Interviewer: An arginine on a strand of our target, an HTH LytTR-type domain-containing protein, meets both CDR1 and CDR3 of the starting nanobody.

The target is: MMSVALDARNRYEDLDIKKDVIFFRLGAPGLVCFHGTNYNIRKRMTGEQIQELIHDASFFKVGSDCYVNIGRIADIENDRLYFGEKGPESKSLPVSKRNQQTLRSLISSAR

The starting binder is: EVQLVESGGGVVQPGGSLRLSCAASGFFDSYDPMYWYRQAAGIERELIASIRSDGSTYYADSVKGRFTISRDNSENTMYLQMNSLRAEDTGLYYCVKLGDYWEEEIRGNKVWGQGTLVTVSS

This is the structural model for those sequences.
Amino acid sequence: MMSVALDARNRYEDLDIKKDVIFFRLGAPGLVCFHGTNYNIRKRMTGEQIQELIHDASFFKVGSDCYVNIGRIADIENDRLYFGEKGPESKSLPVSKRNQQTLRSLISSAR
Amino acid sequence: EVQLVESGGGVVQPGGSLRLSCAASGFFDSYDPMYWYRQAAGIERELIASIRSDGSTYYADSVKGRFTISRDNSENTMYLQMNSLRAEDTGLYYCVKLGDYWEEEIRGNKVWGQGTLVTVSS
């Protein structure tokens, strides 16, 4: 498990990817950036690890290199995915209308 | 190595304009919002504007209609166009972004630039 800082003093807690990550992005070969609500963590991963990650049912592809954690989607509004409160510092992702339809179905069946 | 460098501050008369720039480097990707904060003497830092990678924006009421934030994701650069400047806009303006760290690195939450000073004086 990856560790994430709990505050500015760099204390760490184990990261549960399926629980804590809101989305991840693929970068250069072998590189993944995991997004939480208030962190970004780069990780080097093997091709095999990446294949396991992108085929995990917890994640849905919303772009060519972007996969959202279905269980962390809090709202879909104005063609964007939100992962909590909609404040000026909150993260959000654009989402196509086709993907919105699919995601709404997936969220309903996962609840 | 994550760095934010602001520029474009200066002295201007009320009603004048300035354009601030922020160059960001050392970040893995550009999906996170970028922010402008300002700090006047004796006051807490205030979030005045933010912009996401798709161009969607937020503005504090105190600057809405007068300031325009923009970003160039290909250059990892953010701008703040400040028009109709007032004396109360005087302060140190900071570029801010969420930190982007390797798994093994010591981590903070946000990265702050050193700030660029804007003085609006009659």

How is that arginine held?

Designer: Numbering sequentially along each chain, it is target R42. Binder F28 and W102 pack against it, D100 forms a salt bridge with it, and Y101 and E103 pair with its backbone. All structures and outcomes here are a model's predictions, plausible but unmeasured. Each variant is compared with the reference, the best design so far.

Interviewer: Does the D32->Y/R107->M variant hold the target more tightly?

Designer: Seemingly not; its predicted grip loosens. In CDR1, D32 hydrogen-bonds to target H35 and N40 and pairs with K91, while R107 in CDR3 only grazes the target. Losing the carboxylate may matter, but the variant has no reliable pose to show it.

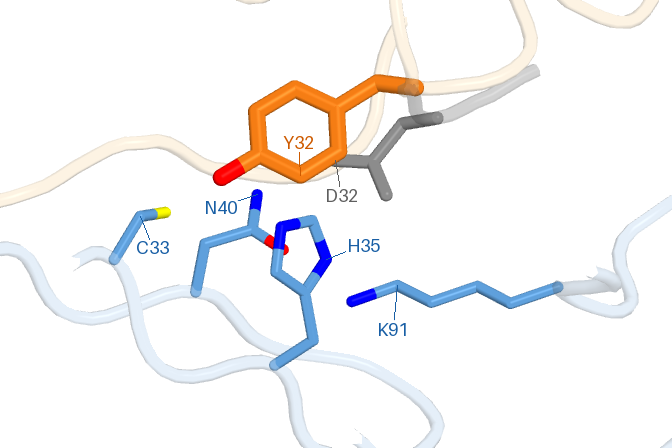
D32->Y, with the old side chain gray, the new one orange, and target H35, N40 and K91 blue. Throughout, dashed lines are the polar contacts of just the one model drawn; the text counts only contacts that most of the models share.

Interviewer: Is Y31->W/R107->S likely to hurt the interaction?

Designer: Yes, it likely does. Y31 in CDR1 rests against target F23, R25, C66 and L93. Tryptophan could be too bulky there, though its placement is uncertain and the serine may contribute.

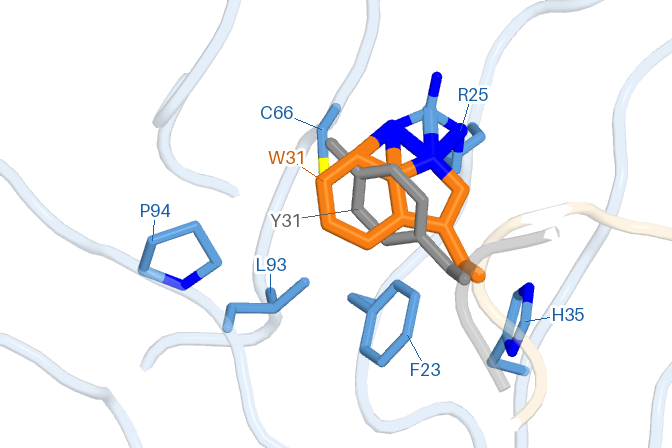
Y31->W beside target F23, R25, C66 and L93.

Interviewer: What's the binding verdict on Y31->D/R107->E?

Designer: Unfavorable: weaker predicted binding, with no dependable pose. Aspartate would bring a charge to the largely nonpolar patch under binder Y31, a plausible cost, but the charge reversal at 107 could also matter.

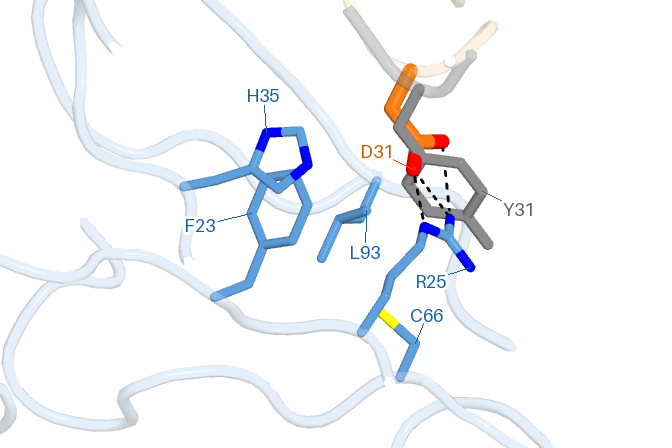
Y31->D beside target F23, R25, C66 and L93.

Interviewer: Should Y31->F/S56->R bind worse than the reference?

Designer: Yes, it is predicted to. Binder position 31 loses its hydroxyl, and CDR2 gains a positive charge where S56 brushes target R80. Repulsion is possible, but the geometry is unresolved.

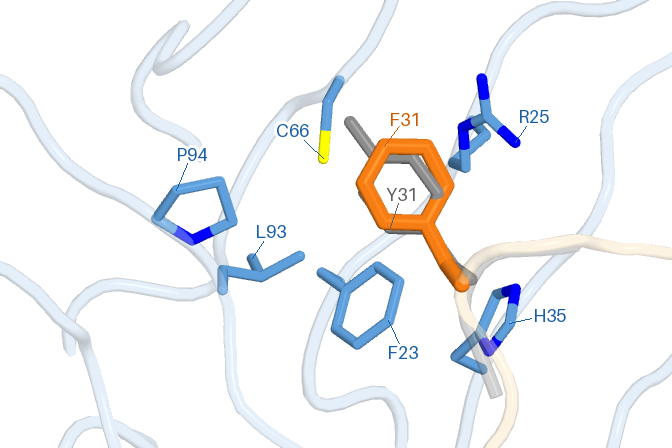
Y31->F beside target F23, R25, C66 and L93.

Interviewer: Is this a worse binder after D32->I/W102->R?

Designer: Yes, modelled binding is worse. Isoleucine cannot make binder D32's polar bonds, and W102 in CDR3 lies against target L31, R42 and R44, where another arginine might be repelled. With the pose uncertain, either could be responsible.

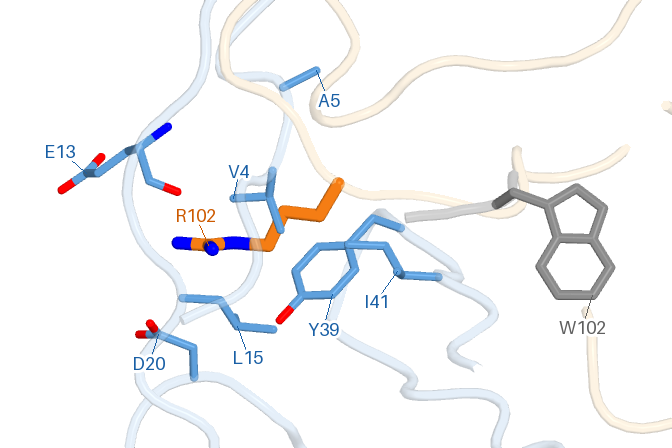
W102->R, with the variant laid onto the earlier design's pose, and target V4, A5, Y39 and I41.

Interviewer: Does F28->H/G99->T give better affinity?

Designer: No, poorer predicted affinity. Binder F28 covers target L31, V32 and C33, which may suit polar histidine less, and threonine adds bulk where G99 skims target N40. No trustworthy pose separates these explanations.

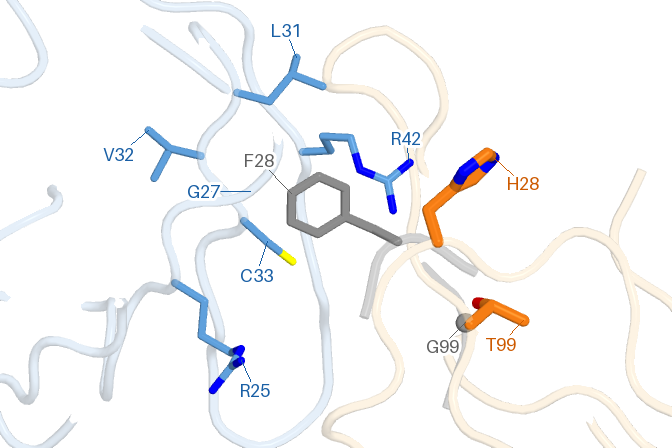
F28->H/G99->T with target L31, V32, C33 and R42.

Interviewer: Does D32->E/Y58->F hold on more tightly?

Designer: Seemingly not; the computed grip loosens and the pose is doubtful. Glutamate keeps binder D32's charge but may overshoot its partners. In CDR2, Y58 leans on target P88, and its lost hydroxyl could count too.

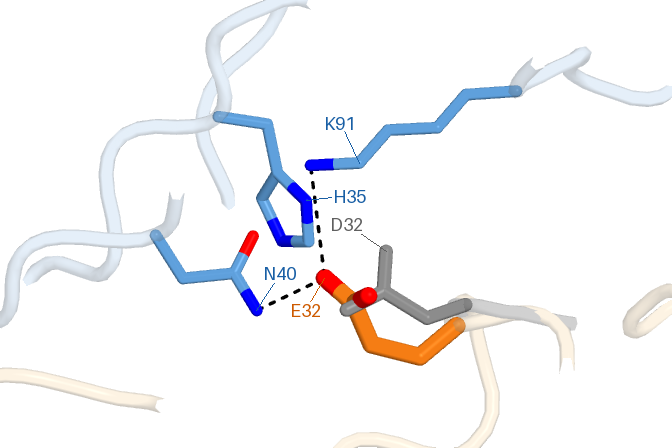
D32->E beside target H35, N40 and K91.

Interviewer: Is L98->W/E103->W likely to hurt?

Designer: No, it should actually help, and this variant becomes the reference. In CDR3, W98 keeps leucine's contact with target N38 and reaches K91. W103 gives up the salt bridge to target K43 but keeps the backbone bond to R42 and adds packing on I17, F34 and I41. The extra buried surface may outweigh both that loss and the loss of binder D32's salt bridge.

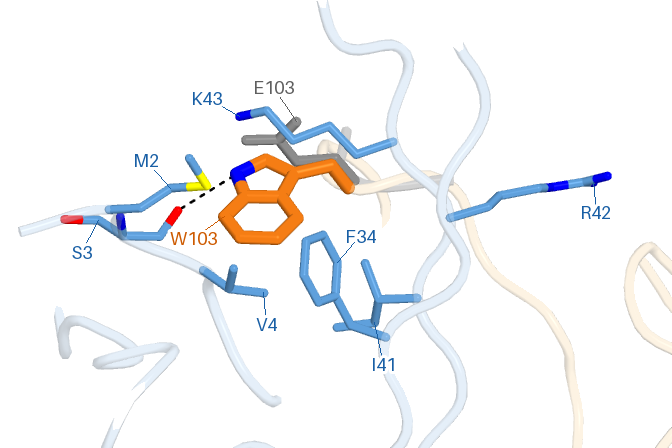
E103->W among target M2, F34, I41, R42 and K43.

Interviewer: What's the verdict on S50->A/R52->Q?

Designer: Indifferent: no real change in predicted binding, so the reference stays. Glutamine removes a positive CDR2 charge near target R80, keeps the bond to S92 and adds one to S90's backbone. Either residue at 50 hardly meets target P88. The contacts don't explain why no gain follows.

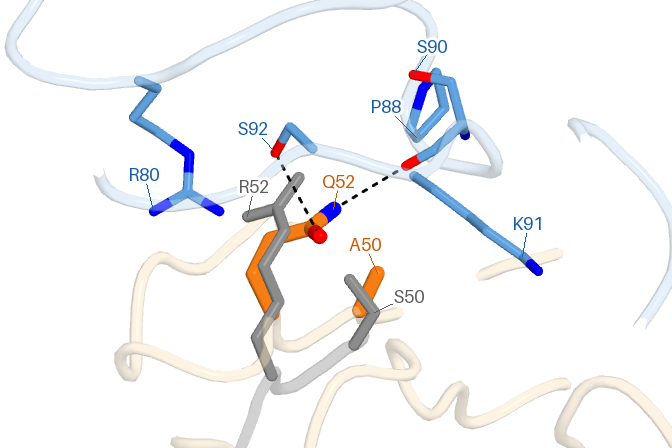
S50->A/R52->Q near target R80, P88, S90 and S92.

Interviewer: Should D29->Y/R107->M bind worse?

Designer: No, about the same in the model, and neither substitution is kept. Methionine finds target L6, R11, Y12 and L15, where arginine has no stable partner. Tyrosine forfeits binder D29's bonds to target R25 and H35, so gain and loss may cancel.

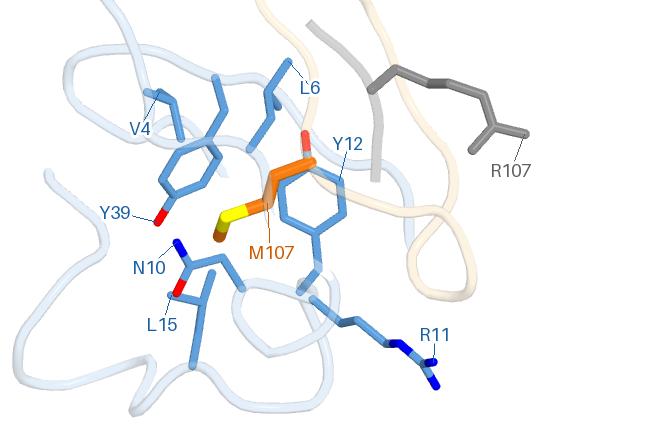
R107->M, with the old binder laid onto the new pose, near target L6, R11, Y12 and L15.

Interviewer: Is the binder worse after R107->P?

Designer: No, it is predicted to bind better, and proline is carried forward. It settles against target Y12, which the arginine does not steadily touch. Proline also restricts the backbone and may help hold CDR3 in its bound shape.

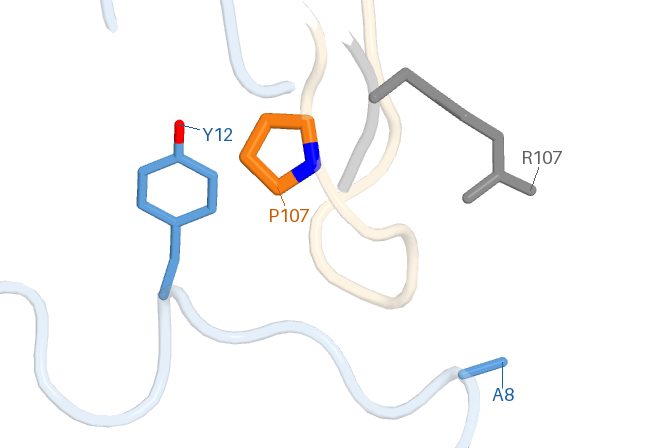
R107->P beside target A8 and Y12.

Interviewer: Does Y31->T/K110->R give better affinity?

Designer: No, about equal predicted affinity, so the reference stands. Threonine loses the ring's packing on target F23 and L93 but hydrogen-bonds to R25, while arginine preserves CDR3's salt bridge to target E89. A ring at 31 thus seems dispensable in this setting.

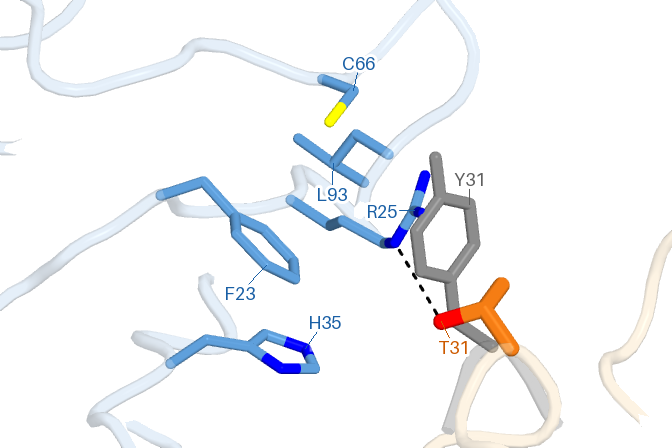
Y31->T beside target F23, R25 and L93.

Interviewer: Does Y101->D hold the target more tightly?

Designer: Seemingly not; its predicted grip loosens sharply, and no convincing pose remains. Binder Y101 pairs with target N40 and R42 backbone to backbone, like a neighboring strand. Aspartate generally suits strands poorly and may disrupt that pairing.

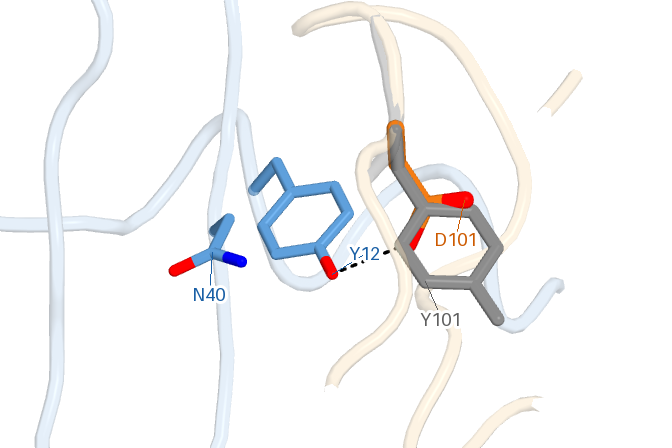
Y101->D near target Y12 and N40.

Interviewer: Is W103->E/E104->G likely to hurt?

Designer: No, it should help, and both enter the reference. The restored glutamate trades packing on target L15, F34 and I41 for the K43 salt bridge. Binder position 104 makes little contact either way, but glycine may let the loop settle. Although P107 leaves target Y12, binder D100 and Y101 gain packing on target N40 and Y39, respectively. Neither substitution can take sole credit.

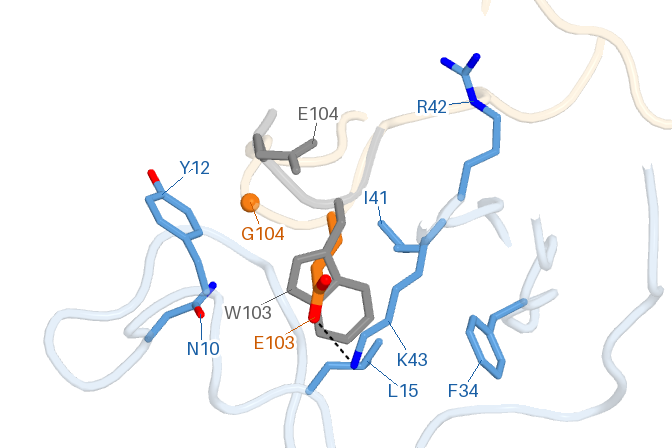
W103->E/E104->G with target Y12, F34, I41, R42 and K43.

Interviewer: What's the verdict on D54->G/Y101->E?

Designer: Favorable: stronger predicted binding, making this the reference. Glycine surrenders a CDR2 salt bridge to target R80, while binder R52 moves clear of that like charge and bonds to target G87 and S90. E101 loses packing on target Y39 but keeps the backbone pairing. Glutamate suits strands better than aspartate, so charge alone probably doesn't explain the Y101->D result, though the gain here may come from either substitution.

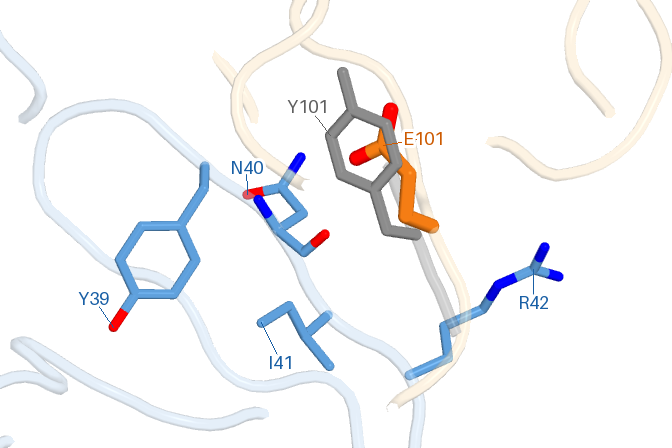
Y101->E along target Y39, N40, I41 and R42.

Interviewer: Should Y31->F/W102->Y bind worse?

Designer: Yes, it is expected to bind worse than the reference. F31 keeps tyrosine's packing partners, but the smaller ring at 102 no longer reaches target R44, and binder D100 loses hydrogen bonds to target N40 and R42. That suggests a cost at 102 without clearing F31.

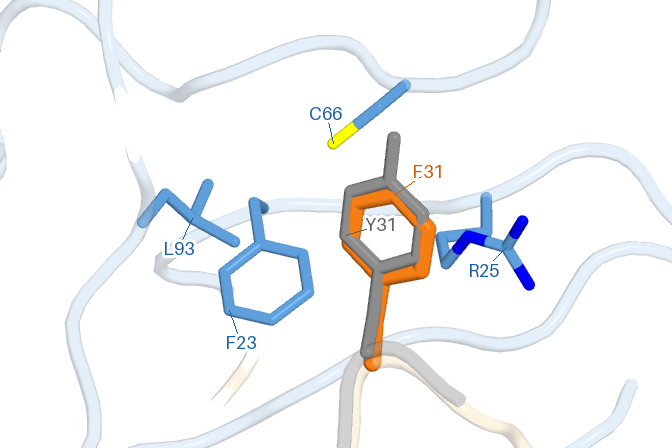
Y31->F against target F23, R25, C66 and L93.

Interviewer: Is the binder worse after D32->L/W102->D?

Designer: Yes, predicted binding is far worse, with no credible pose. Leucine cannot replace binder D32's bonds to target N40 and K91. Aspartate complements target R42 and R44 in charge but lacks tryptophan's broad face, so both sites may suffer.

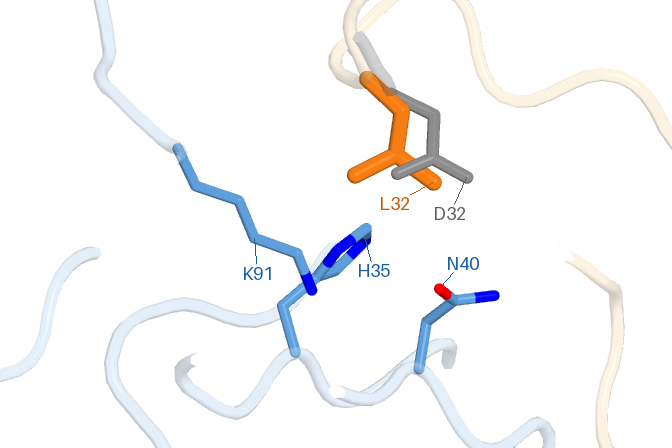
D32->L beside target H35, N40 and K91.

Interviewer: Does Y35->H/G54->Y give better affinity?

Designer: No, poorer computed affinity. Histidine still touches target E89 but loses tyrosine's hydrogen bond to its backbone, perhaps through shorter reach. Binder Y54 packs against target P94, which glycine only brushes, but added contact need not mean a better fit.

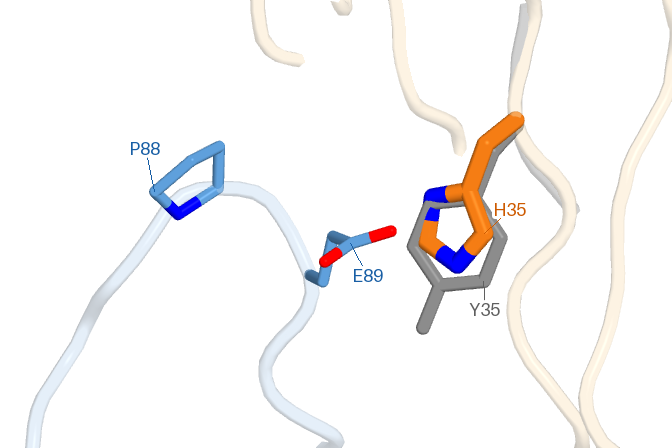
Y35->H beside target P88 and E89.

Interviewer: Which design comes out best overall?

Designer: The one carrying D54->G/L98->W/Y101->E/E104->G/R107->P, with position 103 back at glutamate. It is predicted to bind far better than the start, with moderate confidence in its interface.

Its sequence is: EVQLVESGGGVVQPGGSLRLSCAASGFFDSYDPMYWYRQAAGIERELIASIRSGGSTYYADSVKGRFTISRDNSENTMYLQMNSLRAEDTGLYYCVKWGDEWEGEIPGNKVWGQGTLVTVSS

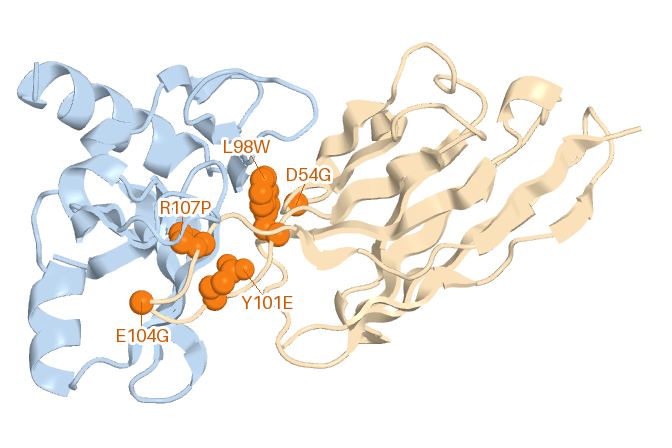
The final complex, target pale blue and binder pale orange, with side chains that differ from the start as orange spheres.

Interviewer: What does this target want from a binder?

Designer: The predictions favor a CDR3 that pairs with the backbone of target N40 and R42. That means tyrosine or glutamate at binder position 101, flanked by hydrogen-bonding D100 and a broad W102 over target L31, R42 and R44. Binder E103 pairs with target K43, W98 covers target N38, and G104 bonds to the backbone of target S3. Proline at 107, the only gain isolated by a single substitution, ends up against target V4, A5, Y39 and I41.

Elsewhere they favor a short acid at binder position 32 for target H35, N40 and K91, and tyrosine at 31, although threonine seems tolerated. Binder Y35, Y37, R52 and K110 supply polar bonds to the target loop from G87 to S90.

The clearest thing to avoid is aspartate at 101. Every variant replacing binder F28, Y35, D32 or W102 is also predicted to bind worse, but those substitutions always come paired with another, so their individual costs remain uncertain.